# Fitting a minibinder to a bacterial response regulator

This site poses a problem of mixed chemistry: aromatic and aliphatic side chains on helices lie beside a glycine-rich loop and scattered charges. A binder has to cover the greasy surface while accommodating the polar groups around it. The target is a response regulator from Alphaproteobacteria, possibly a single domain of it, and the binder is an 80-residue miniprotein that faces it with four strands.

Target sequence: MNASGVALIADDDEFFRIALGFILKSKLRFTEIIETGSLDEAIERLSEREDVSLALFDLAMPGMQSVASLAAVRDVHPDLKVAVVSASSRRSDILSALTAGINGYVPKGLGATDLAEAVRAILNGSVYVPPSIAGRASPSEAETPAPGGGVQNERHRTIEFLTPRQREVLQLLVQGFSNKEIARKLKLGEGTVKIHMAALFRSLRVRNRQEAAAAGARLLPMTENRQ

Starting binder: MKLTKEEFKKYKIVGSFGKILGVGADDKELLKEKQDEIIDFIFEQLESNNPDLEIDIFKYKDNEYILVTFGDSYVLFKKE

Computed backbone of the complex, before any changes:
Amino acid sequence: MNASGVALIADDDEFFRIALGFILKSKLRFTEIIETGSLDEAIERLSEREDVSLALFDLAMPGMQSVASLAAVRDVHPDLKVAVVSASSRRSDILSALTAGINGYVPKGLGATDLAEAVRAILNGSVYVPPSIAGRASPSEAETPAPGGGVQNERHRTIEFLTPRQREVLQLLVQGFSNKEIARKLKLGEGTVKIHMAALFRSLRVRNRQEAAAAGARLLPMTENRQ
Amino acid sequence: MKLTKEEFKKYKIVGSFGKILGVGADDKELLKEKQDEIIDFIFEQLESNNPDLEIDIFKYKDNEYILVTFGDSYVLFKKE
């Protein structure tokens, strides 16, 4: 078993990316590390590079409060190993991320050797979870049920969890633009728009563009004129 | 490569996660003020062969770094 190829890191902490990239190259023989500072940048790079074998996402980025984008990346890139690297060890964060079908949840505080072992397990097809998931935290330690809120609160949270790029895509979708037109207007690749669209469908809990446009129209402030 | 305190002091803390000597990643000025204490702490752990300590020295984009991991924490040093 030889070089692991290309990995992508999505984290807005530049120096953490440097440390993690070193570990991936030195311990796991990745030959190239693609560093990105945001979820939107990561999605764009993944659409441009089909040779990425591992993508590591930080939870503390805009758009990561929902699993929709991770799940969309998994849907579009089924051979890509996707994992979260996070400072959070809360059971709810770990379980929520795992519902996206990701290949692992890796604590940021692992030493280099333990981090490399976690990633190696992911690359070999295991789903990695931290020891804290094995803890027997009672279900009552789940946060007080935040008021699930009425429909109004759910709509606000959906909008707040979209990335800036996803909000732009949603606005254009509501106006009736095609994926190709959206890509041109935003100067994005069509593959990038496809991932954002899949994330939007998941966030809006809809199955197609028509339903997404209707849902988006209810969630967005009225757009004045197209300009 | 054999790292001494004198060589280590040519580096400056640029990032951390967790807490070292009670100083967290969100207080970069305090990290800089405590750098000598942090280096002393690291060498104490080296001398005691603490298995929780790992030190790696590497280059990245024409800069030299030392990555120190200790338990649930890390500190990244960059050579000036």

All structures and outcomes here are computed predictions, and none comes from an experiment. Each trial mutates the parent, meaning the best design so far, and is compared with it.

## The strands facing the target's Ile18

Problem: In trial 1, binder Val14 rests on the target's Phe15, Tyr60 and Tyr65 rest on its Ile18, and Tyr60 also contacts and hydrogen-bonds to its Glu35. What does V14T/Y60H/Y65F do?

Solution: The combination is predicted to impair binding, and the variant cannot be placed reliably on the target. With the mutations made together, none can be singled out.

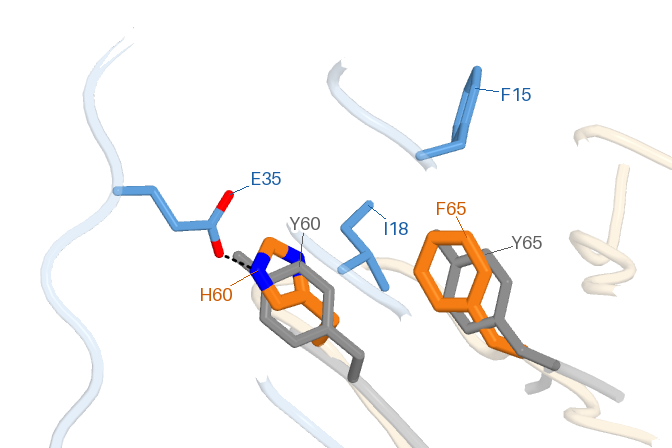
Y60H and Y65F beside target Phe15, Ile18 and Glu35, with old side chains in gray, new ones in orange and target residues in blue. Dashes in these pictures mark polar contacts in a single prediction; some don't hold up in repeat predictions, and the text doesn't count them.

Problem: Trial 2 makes E54K/F58L/G71A. Binder Glu54 hydrogen-bonds to target Thr113, Phe58 covers target Ile18 and Phe22, and Gly71 grazes target Gly109 and Gly111. How does the variant fare?

Solution: It is disfavored by the calculation, and its position is uncertain. The charge reversal or the loss of the aromatic ring could be responsible.

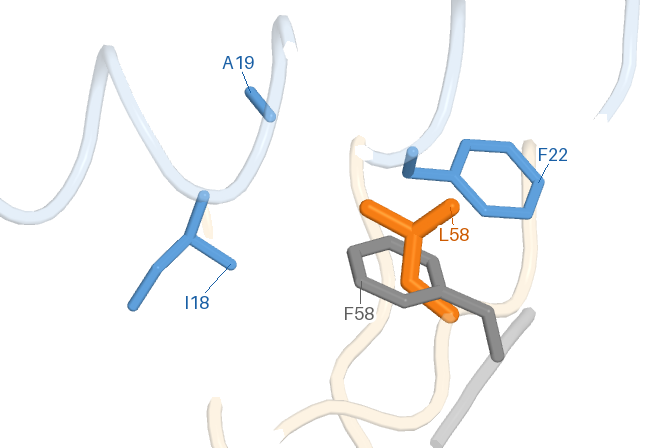
F58L, overlaid on the parent's pose, with target Ile18, Ala19 and Phe22.

Problem: Binder Tyr65 lies against target Ile18. What follows from Y65I alone in trial 3?

Solution: The mutation is predicted to be very damaging, leaving no dependable binding mode. Isoleucine is hydrophobic too, so the position probably needs the reach or flat face of a ring.

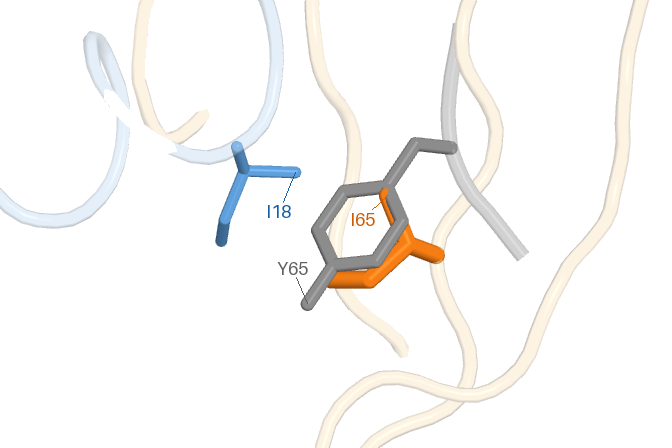
Y65I with target Ile18.

Problem: Trial 4 isolates Y60H. What happens on replacing the tyrosine that touches target Ile18 and Glu35 and hydrogen-bonds to the latter?

Solution: The change is predicted to be advantageous, and Y60H enters the parent. His60 keeps the Ile18 contact and the hydrogen bond but no longer presses against Glu35. A smaller polar ring may suit this boundary between hydrophobic and charged surface. The result also points to V14T, Y65F or the combination as the difficulty in trial 1.

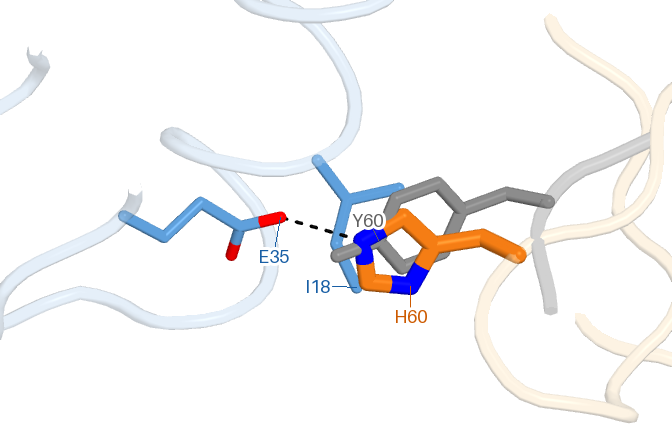
Y60H with target Ile18 and Glu35.

Problem: Binder Glu54 now forms a salt bridge with target Lys27, Tyr65 touches target Phe15 and Ile18, and Asp72 sits near the like charge of target Asp114. What is the effect of E54Y/Y65V/D72N in trial 5?

Solution: The calculation strongly disfavors it and finds no trustworthy placement. Any relief of charge repulsion is probably outweighed by losing the salt bridge, the ring at position 65, or both.

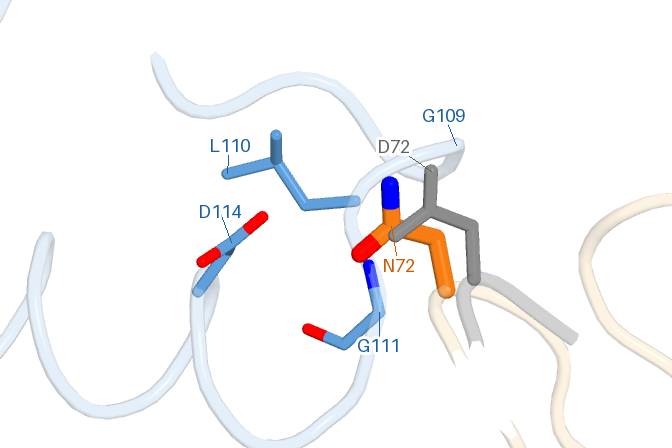
D72N, overlaid on the parent's pose, with target Gly109, Leu110, Gly111 and Asp114.

## Around the target's Phe15 and Phe16

Problem: Binder Leu76, on the fourth strand, sits against target Phe15 and Ile18. How does L76A perform in trial 6?

Solution: It is predicted to impair binding severely, and the complex is no longer well defined. Alanine's methyl group presumably leaves a gap in the hydrophobic center.

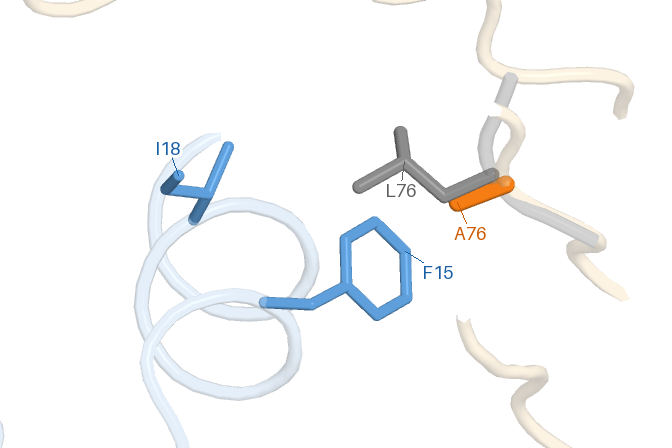
L76A with target Phe15 and Ile18.

Problem: Neither Gly15 nor Ser73 of the binder makes lasting contact with the target. What does G15L/S73A change in trial 7?

Solution: The pair is predicted to improve binding and is carried forward. Leu15 nestles against target Phe15 and Phe16, while Ala73 only brushes target Gly111. Elsewhere, binder Asp72 gains a backbone-to-backbone hydrogen bond with Gly111, and binder Lys78 reaches the target's Phe15. Leucine filling space beside the aromatic rings is a plausible cause, though it is not tested alone.

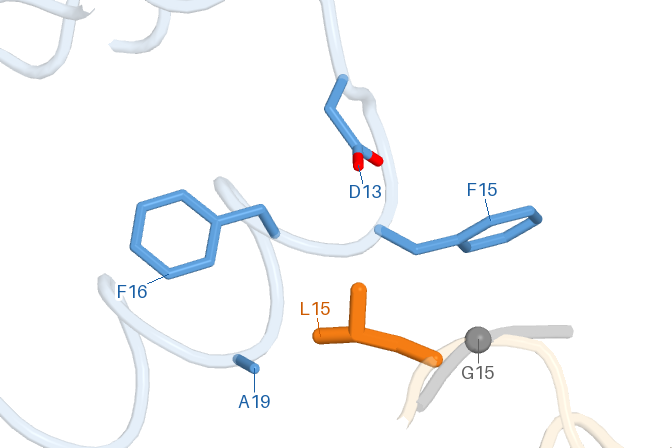
G15L with target Asp13, Phe15, Phe16 and Ala19.

Problem: Trial 8 brings V14I/F58Y/Y74F. Binder Val14 contacts target Phe15, Phe58 contacts target Ile18 and Phe22, and Tyr74 contacts target Gly111 and Ala112. What comes of these conservative swaps?

Solution: Together they are predicted to be highly damaging, and no reliable pose emerges. The individual effects are unresolved, but chemical similarity is evidently no guarantee of fit.

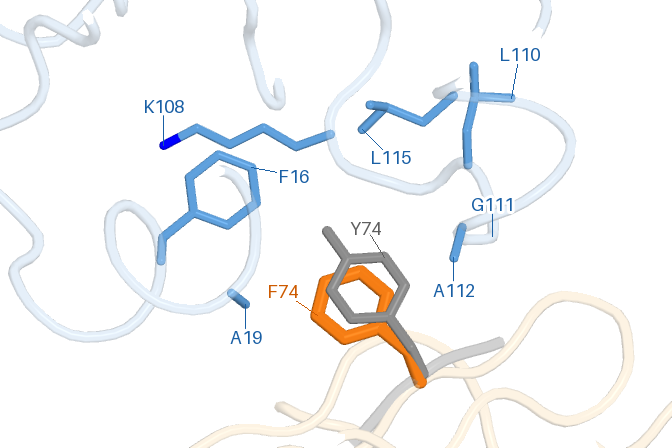
Y74F with nearby target residues, including Phe16, Ala19, Gly111 and Ala112.

Problem: In trial 9, L76I exchanges the leucine on target Phe15 and Ile18 for its isomer. What is the result?

Solution: The swap is strongly disfavored by the calculation. Ile76 touches target Ala19 in place of those partners, and binder Tyr74 loses target Ala112. Alongside L76A, this suggests that leucine's shape matters, with its branch farther from the backbone.

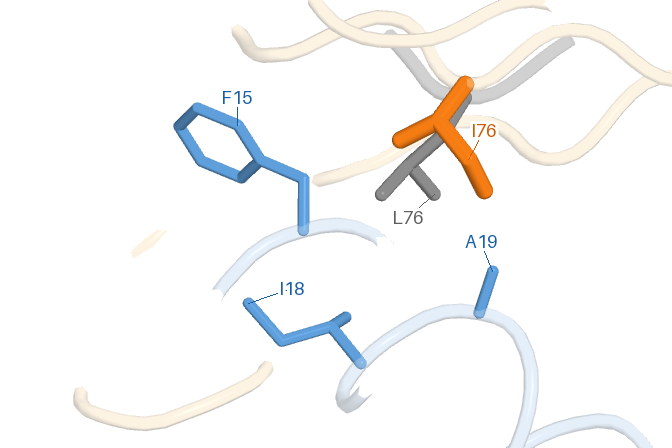
L76I with target Phe15, Ile18 and Ala19.

Problem: Binder Phe17 leans on target Phe16 and Lys108, while His60 touches target Ile18 and hydrogen-bonds to Glu35. Where does F17Y/H60F lead in trial 10?

Solution: Predicted binding is impaired. Tyr17 keeps the old contacts and adds a hydrogen bond to Lys108, whereas Phe60 touches Ile18 and Glu35 without one. Other contacts shift, and the binder loses Asp72's backbone bond to target Gly111 and Tyr74's hold on Gly111 and Ala112. Those losses, or a nonpolar ring against a carboxylate, may explain the decline.

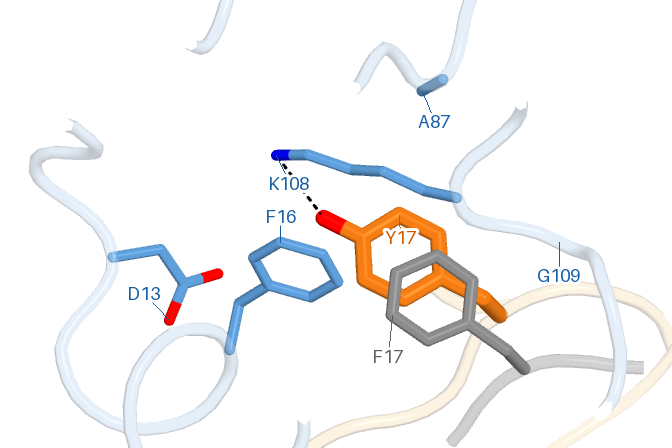
F17Y with target Asp13, Phe16, Ala87, Lys108 and Gly109.

## The target's Phe22 and the Gly111 loop

Problem: Trial 11 makes F58V/Y65F/D72W. Binder Phe58 spans target Ile18 and Phe22, Tyr65 spans target Phe15 and Ile18, and Asp72 bonds through its backbone to target Gly111. How does this set compare?

Solution: It is predicted to be damaging. Phe65 preserves the tyrosine's contacts, but Val58 reaches only Phe22, and Trp72 skims target Leu110 and Gly111 without the backbone bond. Those losses seem the likelier causes, despite small contact gains elsewhere.

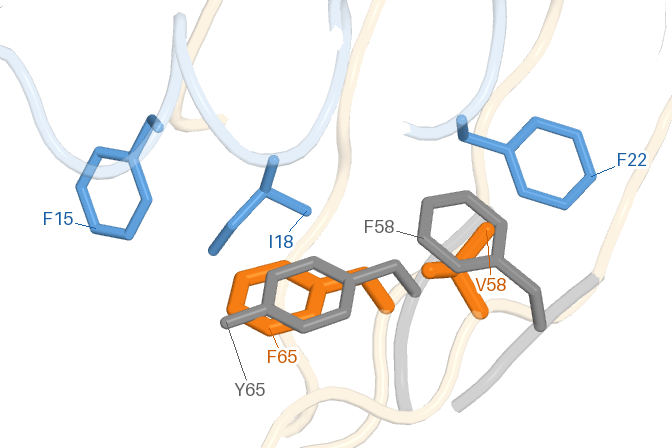
Y65F and F58V with target Phe15, Ile18 and Phe22.

Problem: Binder Phe17 contacts target Phe16 and Lys108, Asp72 holds the backbone bond to target Gly111, and Tyr74 lies over Gly111 and Ala112. What does F17Q/D72N/Y74L bring in trial 12?

Solution: The calculation favors this variant, which becomes the parent. All the new side chains touch only lightly: Gln17 around target Phe16 and Lys108, Asn72 along the loop and Asp114, and Leu74 near target Ala19, Ile23, Gly111 and Ala112. The contacts do not explain the gain, although removing a negative charge near Asp114 may help.

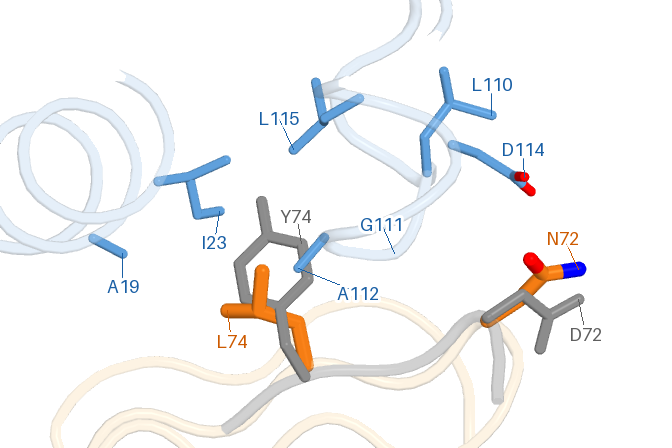
Y74L and D72N with nearby target residues, including Ala19, Ile23, Gly111, Ala112 and Asp114.

Problem: In trial 13, binder Asp56 rests on target Phe22, Thr69 rests on target Ala112, and Gly71 scarcely meets target Gly111. What about D56S/T69S/G71K?

Solution: These mutations are predicted to improve binding, and all are kept. Ser56 stays on Phe22, and Ser69 adds a hydrogen bond to Ala112's backbone. Lys71 makes a backbone-to-backbone bond with Gly111 and a salt bridge with target Asp114. Binder Gln17, Glu54 and Leu74 gain contacts with target Lys108, Thr113 and Ile23, respectively, while Lys78 leaves target Phe15. Better polar pairing around the loop probably contributes, but no mutation can claim sole credit.

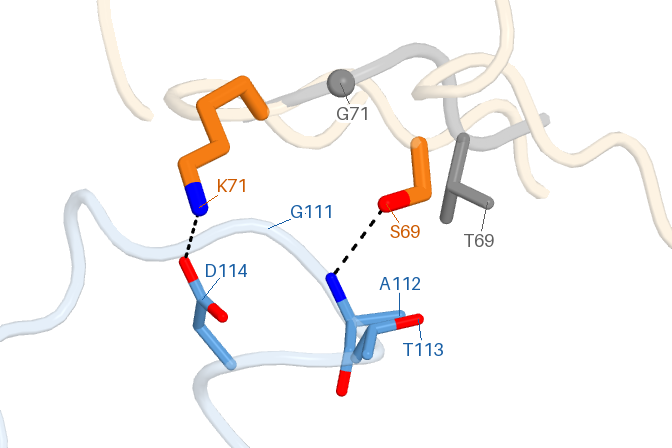
T69S and G71K with target Gly111, Ala112, Thr113 and Asp114.

## The first strand and the target's Phe16

Problem: Binder Leu15 touches target Phe15 and Phe16, Phe58 touches target Ile18 and Phe22, and Phe70 grazes target Gly111 and Ala112. How does L15F/F58Y/F70Y do in trial 14?

Solution: The variant is disfavored by the calculation. The new ring at position 15 also reaches target Ala19, Tyr58 trades Ile18 for a hydrogen bond to target Ser26, and Tyr70 makes no steady contact. Binder Gln17 gains bonds to the loop backbone but leaves Phe16, while Glu54 loses Thr113 and Ser56 loses Phe22. The larger side chains may be nudging the binder out of register.

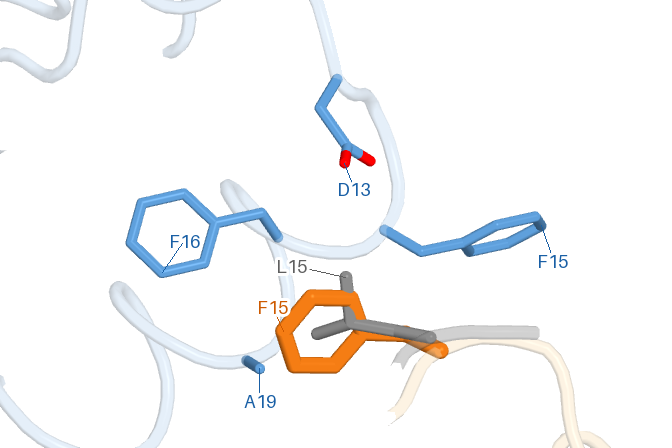
L15F with target Asp13, Phe15, Phe16 and Ala19.

Problem: Binder Gln17 lies against target Phe16 and Lys108. What does Q17R do in trial 15?

Solution: It is predicted to be tolerated, with essentially no change, and the parent stays. Arg17 keeps those contacts and forms a salt bridge with target Asp13, but brings its positive charge close to Lys108. Attraction and repulsion may roughly cancel.

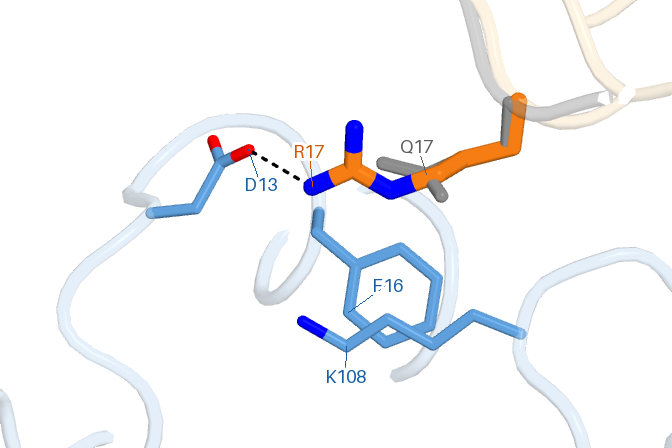
Q17R with target Asp13, Phe16 and Lys108.

Problem: Trial 16 makes L15W/E54Q/Y65S. Binder Leu15 contacts target Phe15 and Phe16, Glu54 pairs with target Lys27 and Thr113, and Tyr65 covers target Phe15 and Ile18. What is the outcome?

Solution: The set is predicted to impair binding greatly. Trp15 extends to target Ala19, but Gln54 retains only a hydrogen bond to Lys27, and Ser65 loses touch with the target. Binder Gln17 again shifts from Phe16 to the loop, and Ser69 lets go of Ala112. Losing the ring at position 65 is a likely contributor, given trial 3.

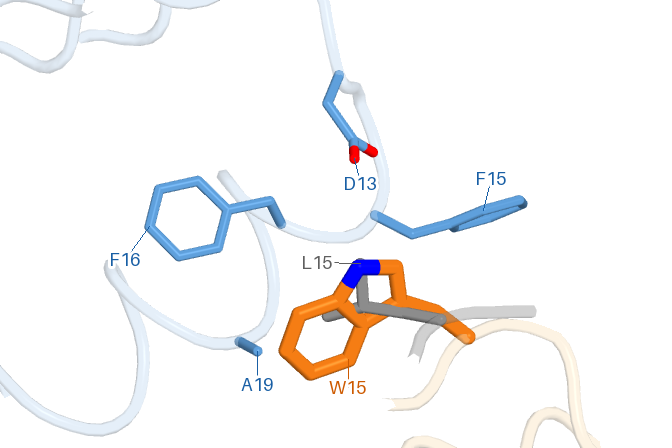
L15W with target Asp13, Phe15, Phe16 and Ala19.

## What the target wants

The best design comes from trial 13 and carries G15L/F17Q/D56S/Y60H/T69S/G71K/D72N/S73A/Y74L. It is predicted to bind far better than the start, with a confidently modelled interface.

Final binder: MKLTKEEFKKYKIVLSQGKILGVGADDKELLKEKQDEIIDFIFEQLESNNPDLEISIFKHKDNEYILVSFKNALVLFKKE

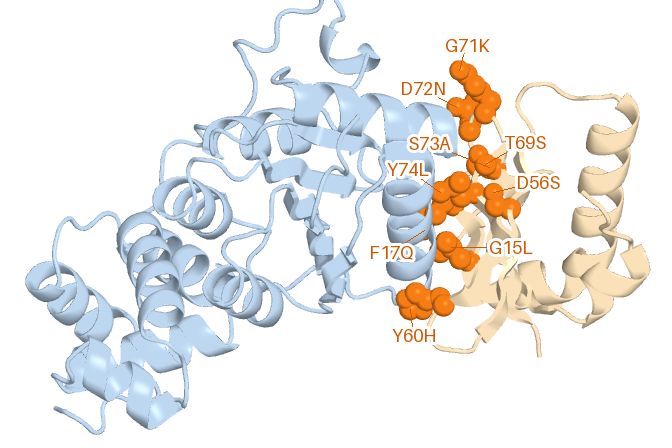
The final complex, with the target in pale blue, the binder in pale orange and side chains that differ from the start as orange spheres.

The predictions favor a closely fitted hydrophobic cover over the target's Phe15, Phe16, Ile18, Phe22 and Ile23. The clearest needs are leucine at binder position 76 and an aromatic ring at 65, where tyrosine is retained. Binder Val14, Leu15, Phe58, Leu67 and Leu74 complete the cover, though none is tested alone.

At the rim, the predictions favor matched polar groups: binder His60 for target Glu35, Glu54 for Lys27 and Thr113, Ser69 for the backbone of Ala112, and Lys71 for Gly111 and Asp114. Binder position 17 accepts glutamine or arginine about equally.

The changes to avoid are short or β-branched side chains at binder positions 65 and 76. More tentatively, since these occur only in combinations, the predictions argue against bulky rings at 15, replacing Phe58, and removing the negative charge at 54.